On ThiS, a thiamine biosynthesis protein from Chitinophaga, this minibinder covers a patch of mostly hydrophobic strands and the loops beside them. Everything said here about binding comes from computed structures and outcomes, with nothing measured.

Target: MNITINHQIEEVAENACLHDVVQERLGEKLHGIAVAVNHVVIPRERYATHALQANDNILIIKATQGG

Starting binder, 94 residues: QSLKAKKKRLIKLIEGDLVAEEDVEELIDIVKKGGISKKDKKKIKKLIAKGEDALSKELKKLVEDPKERAKIKKQLKERNAEMMRLVDEIFDAQ

Here is the predicted structure of the unmutated complex.
Amino acid sequence: MNITINHQIEEVAENACLHDVVQERLGEKLHGIAVAVNHVVIPRERYATHALQANDNILIIKATQGG
Amino acid sequence: QSLKAKKKRLIKLIEGDLVAEEDVEELIDIVKKGGISKKDKKKIKKLIAKGEDALSKELKKLVEDPKERAKIKKQLKERNAEMMRLVDEIFDAQ
Repeated sequence: MNITINHQIEEVAENACLHDVVQERLGEKLHGIAVAVNHVVIPRERYATHALQANDNILIIKATQGG
Repeated sequence: QSLKAKKKRLIKLIEGDLVAEEDVEELIDIVKKGGISKKDKKKIKKLIAKGEDALSKELKKLVEDPKERAKIKKQLKERNAEMMRLVDEIFDAQ
């Protein structure tokens, strides 16, 4: 299924959860970030239980971009 | 809510939230020691604010629509305010 991450279309598994996407993109260093799905901030402890749906809009907000 | 429970909640927020990675270990060490000084309280709040400011700047780059940006920024502010409130409560309760 297709989702949008930071305005880019990405293909993910049909059963992907938010944790899968965040971990693939950022690895194990998840401090200093915030993640919103469809403009709702999802706390880190809920990443593993947040099932993604087709066309979800995900914003990964990390303070140390550009370095 | 006991002092121990408040410290546990604050540590959980530090580990799962807006604090910069390089600051997480230092903040947890301060919260776990046997008393938070006035200087410690100021440092904790400074580092929490540092993380929020950095995320707010990145949010502005990612979200051009001010209404969408404000919706997300409000939620980040609410979580930051919870951390700030817990710091005050821990300091006042010891």

Residues belong to the binder unless marked as the target's. Each design alters the running best, initially the starting binder.

## Design 1

Problem: V19 bonds backbone to backbone with target G32, and L59 packs against target I61. Is V19I with L59F likely to gain or lose affinity?

Solution: Likely to lose it. I19 keeps the bond and F59 adds target A34 and L59, but I72 leaves target A36. The ring may displace neighbouring packing.

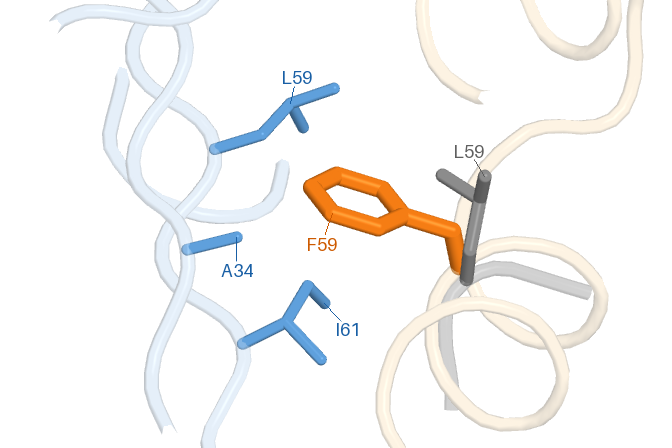
L59F beside target A34, L59 and I61, with the old side chain gray, the new orange and the target blue. Each close-up shows one of several predicted models, with close polar atoms joined by dashes; the text counts only contacts that most of the models share.

## Design 2

Problem: E21 rests on target H31 and A54 on target A63; L62 packs against target N6 and I61, its backbone bonding to target H7. Do E21K, A54F and L62Q leave binding intact?

Solution: No, predicted binding suffers. K21 only grazes its partner, while F54 keeps its own. Q62 retains the bond but packs on target L59 instead; a polar amide may suit this greasy patch poorly.

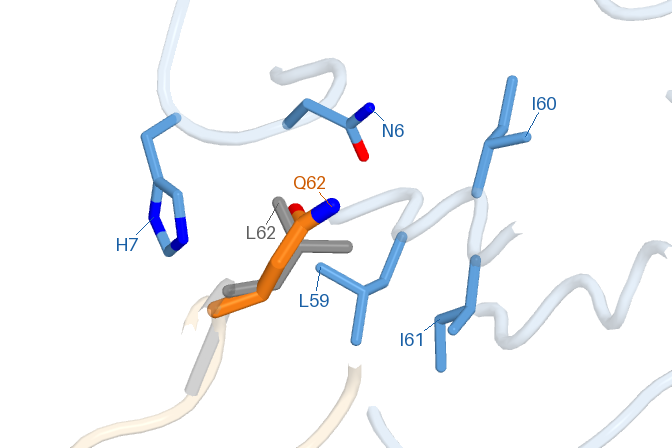
L62Q with target N6, H7, L59 and I61.

## Design 3

Problem: E58 lies against target I61 and K62, L62 against target N6 and I61, and L76 against target V41. What do E58M, L62R and L76Q mean for binding?

Solution: Greatly reduced predicted binding, with no reliable placement on the target. Making two hydrophobic contacts polar is a plausible cause.

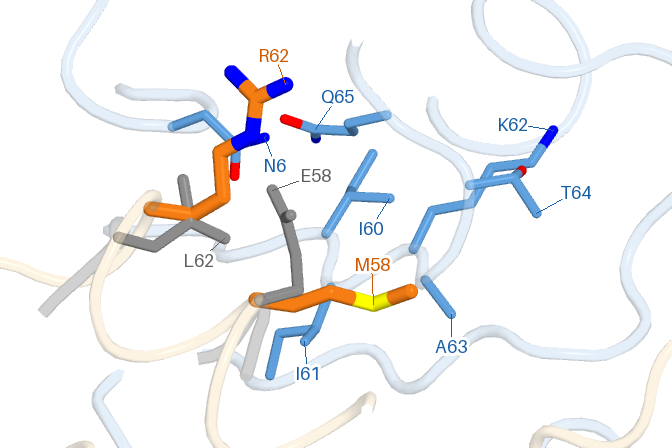
E58M and L62R overlaid on the earlier pose, near target N6, I61 and K62.

## Design 4

Problem: E21 touches target H31, and E58 touches target I61 and K62. Could E21S and E58D weaken the interaction?

Solution: Unlikely; predicted binding stays similar. Both keep their partners, and D58 adds a hydrogen bond to target K62's backbone. Shorter side chains seem sufficient, but the running best stands.

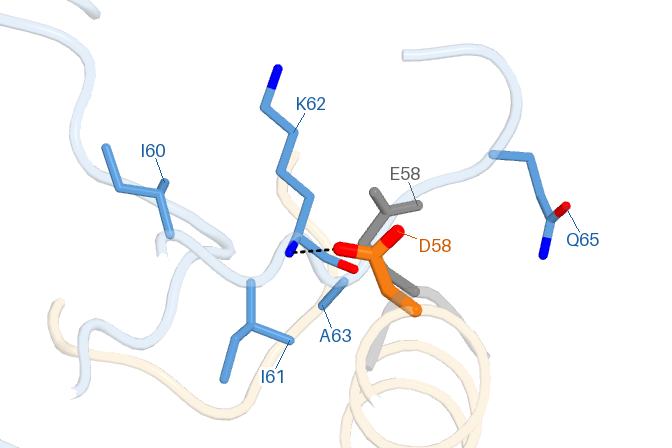
E58D with target I61 and K62.

## Design 5

Problem: V19 has its backbone bond to target G32, while R79 skims target P43. Which binds more tightly, the running best or a V19I, R79I variant?

Solution: The variant, by prediction, so both swaps carry forward. I19 keeps the bond, I79 brushes target V41, and L18 settles onto target A34. That hydrophobic contact may help, though neither swap is tested alone.

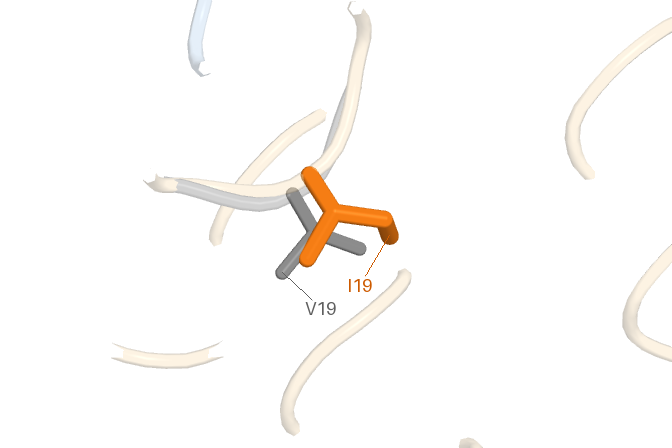
V19I, with no target residue close enough to draw.

## Design 6

Problem: A54 now grazes target A63, L59 packs against target I61, and Q75 lies on target V40 and V41, bonding to the backbone of target H39 and V41. Would A54M, L59Y and Q75T loosen the grip?

Solution: No, the predicted grip tightens, and all three join the running best. M54 packs against target A63, Y59 keeps target I61, and T75 gives up only the bond to target H39. I72 gains a backbone bond there, and I79 packs onto target V41 and P43. Shorter threonine may let helix 4 sit closer, outweighing packing lost at E58, V63 and I72.

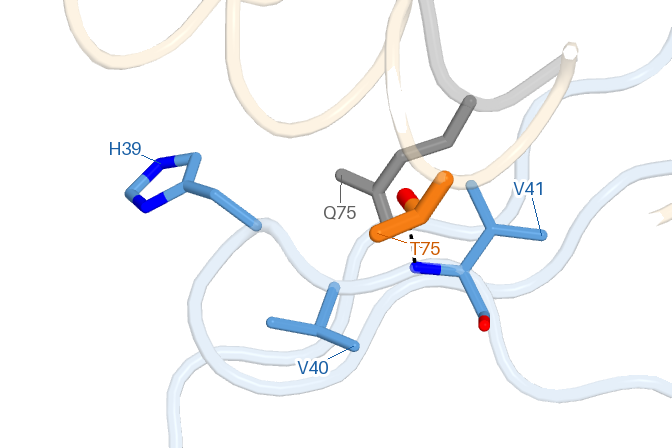
Q75T with target H39, V40 and V41.

## Design 7

Problem: D17 pairs its backbone with target G32 and I33, packs against target R44 and hydrogen-bonds to target Y47. A20 brushes target G32. Should D17L and A20Y gain or lose affinity?

Solution: A large loss is predicted. Y20 reaches target G66, but L17 drops aspartate's bonds and I19 loses its own. Leucine's side chain cannot hydrogen-bond, which may unsettle the loop.

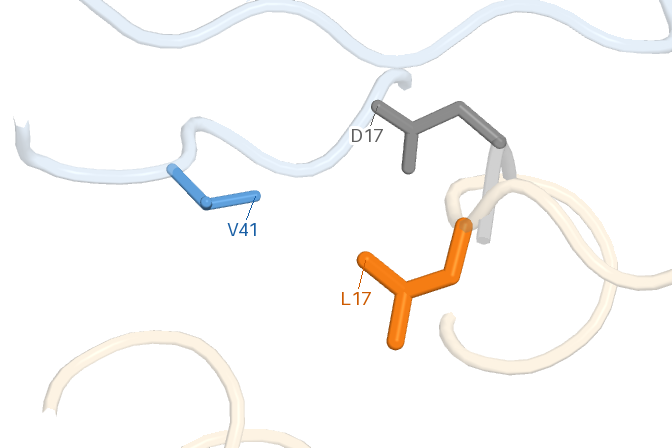
D17L near target V41, with the old binder overlaid on the new pose.

## Design 8

Problem: G16 skims target L30, H31 and R44, A20 skims target G32, and E68 hydrogen-bonds to target H39. Does binding survive G16A, A20Y and E68A intact?

Solution: No, it is predicted to weaken. A16 takes over from D17 against target R44, Y20 meets target A63, and A68 packs without bonding. That lost bond may matter, as may repulsion between E82 and target E45.

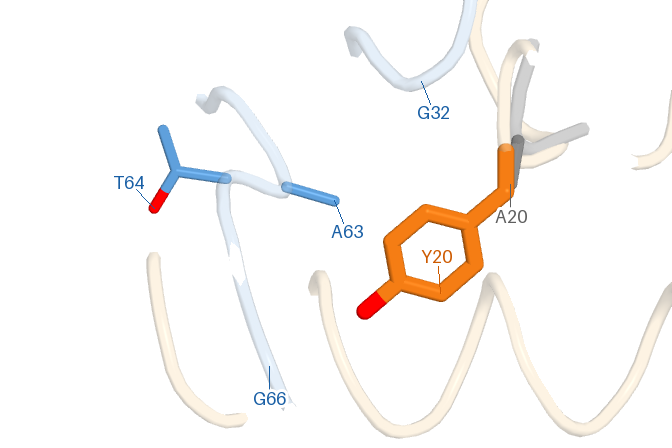
A20Y with target G32, A63, T64 and G66.

## Design 9

Problem: A20 lightly touches target G32, and V63 target H39 and L59. How do A20Y and V63K affect binding?

Solution: Predicted binding falls sharply. Neither new residue finds a steady partner, the binder shifts, and L62 loses target N6 and H7. These loops may accommodate larger side chains poorly.

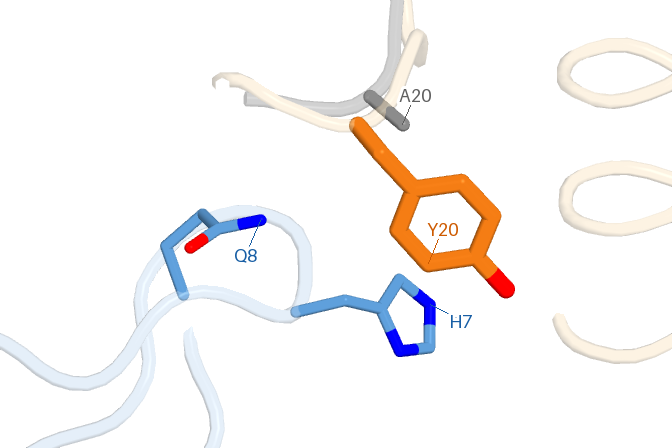
A20Y near target H7 and Q8, with the old binder overlaid on the new pose.

## Design 10

Problem: D17 bonds to target G32, I33 and Y47; L55 nestles among target I33, A34, I61 and A63; T75 sits on target V40 and V41. Could D17L, L55F and T75Q weaken the interaction?

Solution: Yes, it likely weakens greatly. Q75 regains its bond to target H39, but the binder shifts, L17 loses the bonds, and F55 keeps only target A34 and I61. The ring may fit leucine's niche badly.

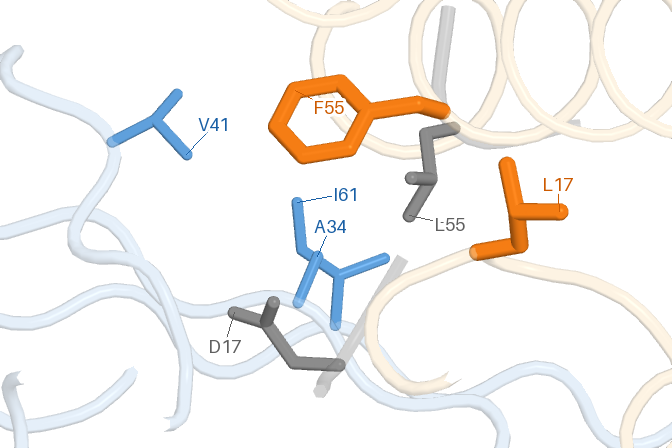
D17L and L55F near target A34, V41 and I61, with the old binder overlaid on the new pose.

## Design 11

Problem: V63 grazes target H39 and L59, while T75 bonds to target V41's backbone. Which binds more tightly, the running best or a V63K, T75Q variant?

Solution: The running best, by a wide predicted margin. K63's backbone bonds to target H7, and Q75 and E64 bond to target H39, yet K71's packing and I72's backbone bond there vanish. Extra hydrogen bonds apparently cannot offset this rearrangement.

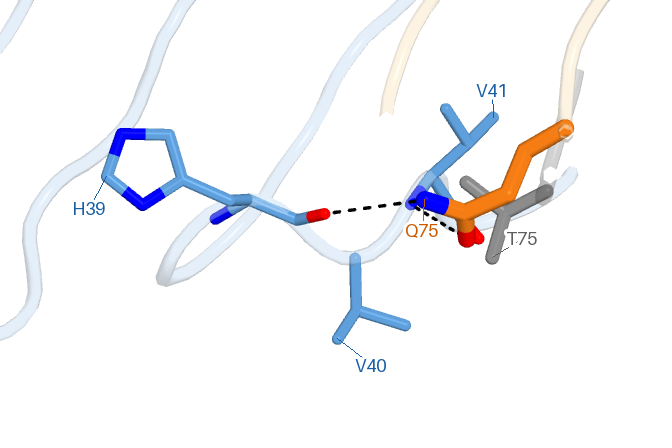
T75Q with target H39, V40 and V41.

## Design 12

Problem: A20 skims target G32, L55 packs among target I33, A34, I61 and A63, and T75 rests on target V40 and V41. Would A20Y, L55F and T75Q cost grip?

Solution: Yes, the modelled grip loosens greatly. Q75 keeps threonine's contacts, but F55 retains only target I61. Y20 lies along target A63 to Q65 and D17 loses its backbone bonds, suggesting the loop is drawn out of place.

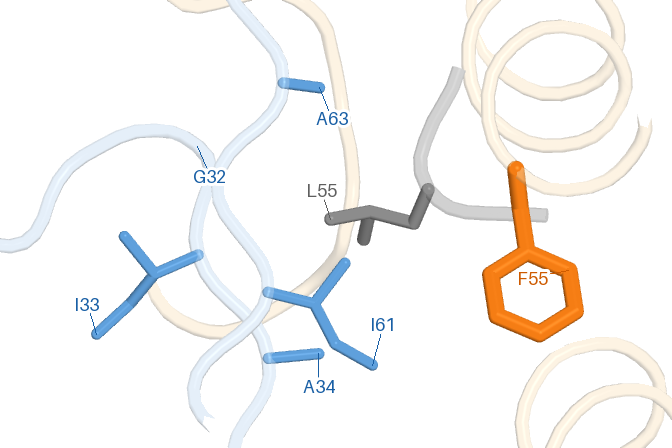
L55F with target I33, A34, I61 and A63.

## Design 13

Problem: L18 packs against target A34, and I72 packs and bonds with target H39. Are L18K and I72D likely to gain or lose affinity?

Solution: Likely to lose a great deal; no trustworthy pose emerges. Both put charge into hydrophobic contacts, where shedding water is probably costly.

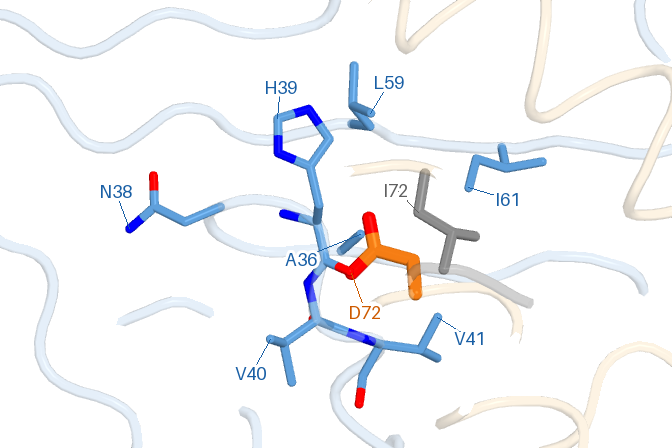
I72D overlaid on the earlier pose, near target A36, H39 and V41.

## Design 14

Problem: K12 brushes target E45, E58 rests on target K62, and L62 engages target N6, H7 and I61. Do K12L, E58R and L62V preserve binding?

Solution: No, predicted binding is badly impaired. R58 bonds to the target backbone at K62, T64 and Q65, but L12 and V62 make only glancing contact, and D17 and I19 release target G32. Valine may lack leucine's reach.

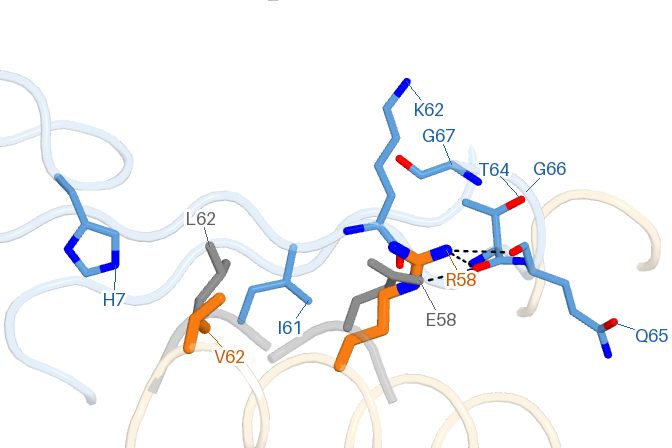
E58R and L62V with target H7, I61, K62, T64 and Q65.

## Design 15

Problem: E15's backbone bonds to target H31, D17 bonds to target G32, I33 and Y47, and L55 packs among the target's strands. What follows for binding from E15S, D17Q and L55A?

Solution: Reduced predicted binding. All three now merely skim the target. L18 moves onto target I61 and A63, perhaps partly filling the space alanine leaves.

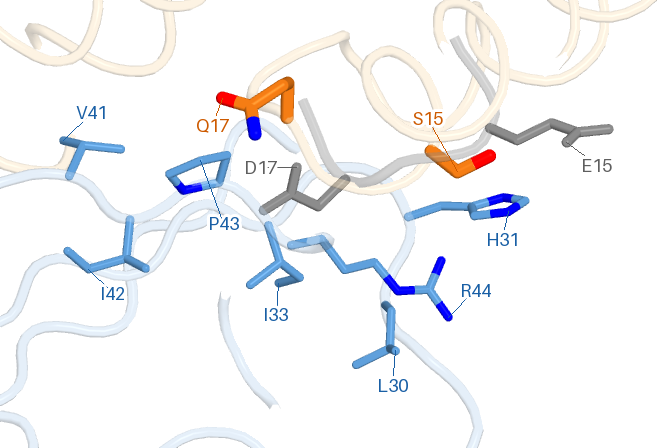
D17Q and E15S with target H31, I33 and R44.

## Design 16

Problem: D17 lies against target R44, E21 against target H31, and L55 against the strands. Could D17K, E21L and L55F weaken the interaction?

Solution: Yes, a severe weakening is predicted, and the binder cannot be placed reliably. Lysine may repel target R44 while phenylalanine crowds the strands.

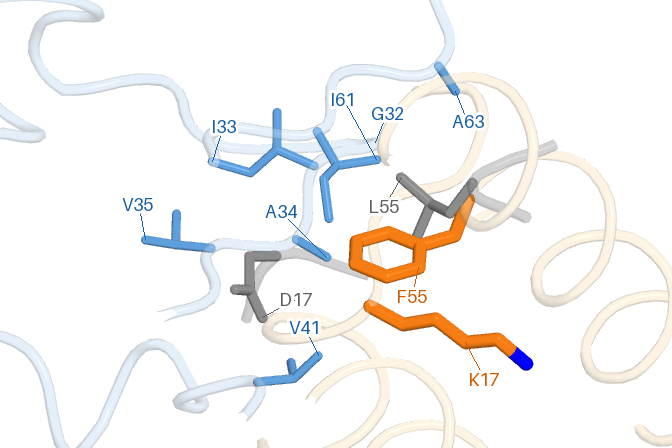
D17K and L55F overlaid on the earlier pose, near target G32, I33, A34 and I61.

## Design 17

Problem: V24 packs against target H31, and K71 against target H39. Does the running best or a V24A, K71M variant bind more tightly?

Solution: The running best is predicted to. M71 adds target V40, but A24 hardly reaches its histidine and D17 leaves target R44. Valine's bulk may support this edge of the interface.

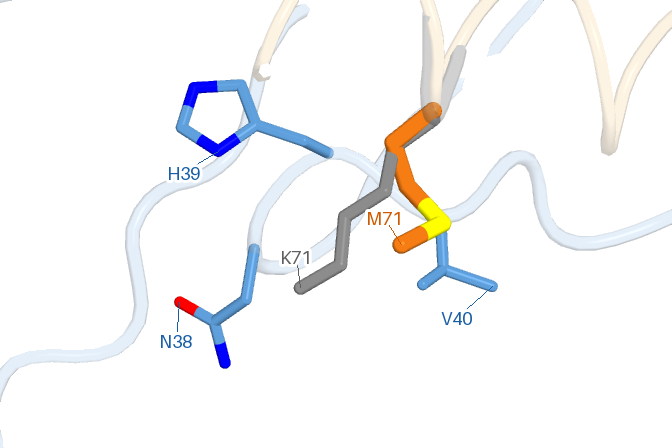
K71M with target N38, H39 and V40.

## Design 18

Problem: R9 forms a salt bridge with target E45, D17 bonds to target G32, I33 and Y47, and E58 touches target K62. Would R9Y, D17E and E58Q loosen the grip?

Solution: Yes, the predicted grip slackens. Y9 loses the bridge and Q58 makes only light contact. E17 keeps target G32 and bonds to target R44's backbone, but drops its other bonds, hinting that length matters alongside charge.

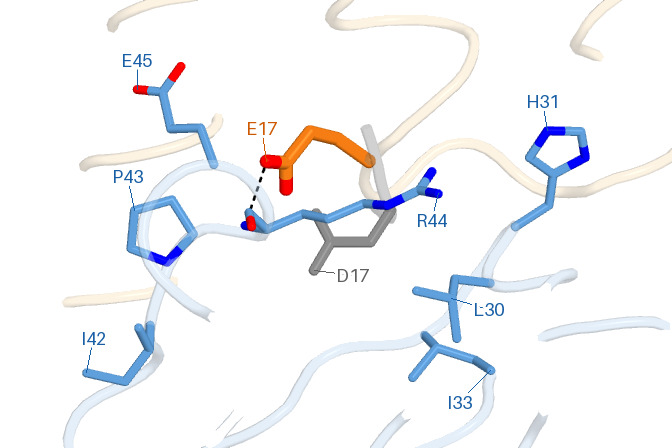
D17E with target H31, I33 and R44.

## Design 19

Problem: A20 grazes target G32, and M54 packs against target A63. Should A20Q and M54F gain or lose affinity?

Solution: A steep loss is expected. Neither holds a steady contact. Y59 bonds to the target backbone at V35 and A36, but D17's backbone bonds and L18's packing disappear. The added bulk may dislodge that loop.

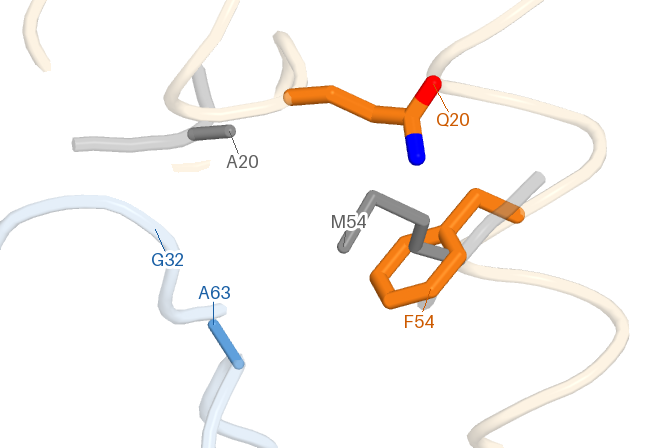
M54F and A20Q with target G32 and A63.

## What this target wants

The overall best is design 6, carrying V19I, A54M, L59Y, Q75T and R79I. Its modelled interface is confident, and its predicted binding is far better than the starting binder's.

Final binder: QSLKAKKKRLIKLIEGDLIAEEDVEELIDIVKKGGISKKDKKKIKKLIAKGEDMLSKEYKKLVEDPKERAKIKKTLKEINAEMMRLVDEIFDAQ

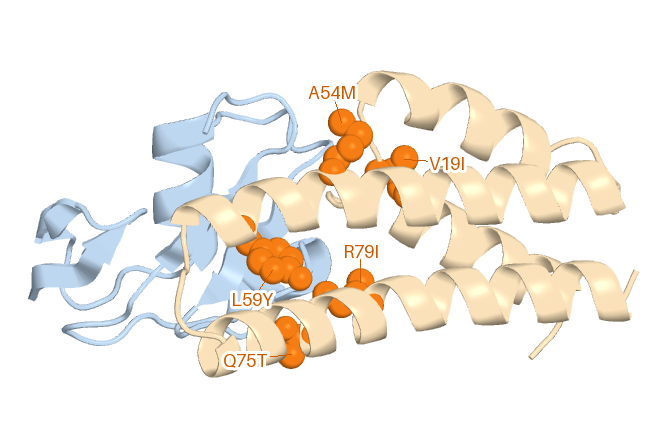
The final complex, target pale blue and binder pale orange, with changed side chains as orange spheres.

Because swaps come in groups, single-position preferences remain inferences. The predictions favor a loop paired with the backbone of target G32 and I33, with aspartate at 17, hydrophobic L18 and I19, and a small residue at 20. They favor leucines at 55 and 62, with M54 and Y59, over the hydrophobic patch around target I61. Along target H39 to P43 they favor E68's hydrogen bond, compact T75 and hydrophobic I72 and I79. At the edges, V24 covers target H31 and R9 pairs with target E45, while 21 and 58 tolerate shorter polar residues.

The predictions discourage charge at 18, 62 or 72, lysine at 63, phenylalanine at 54 or 55, and new contacts that come at the expense of the loop's backbone pairing.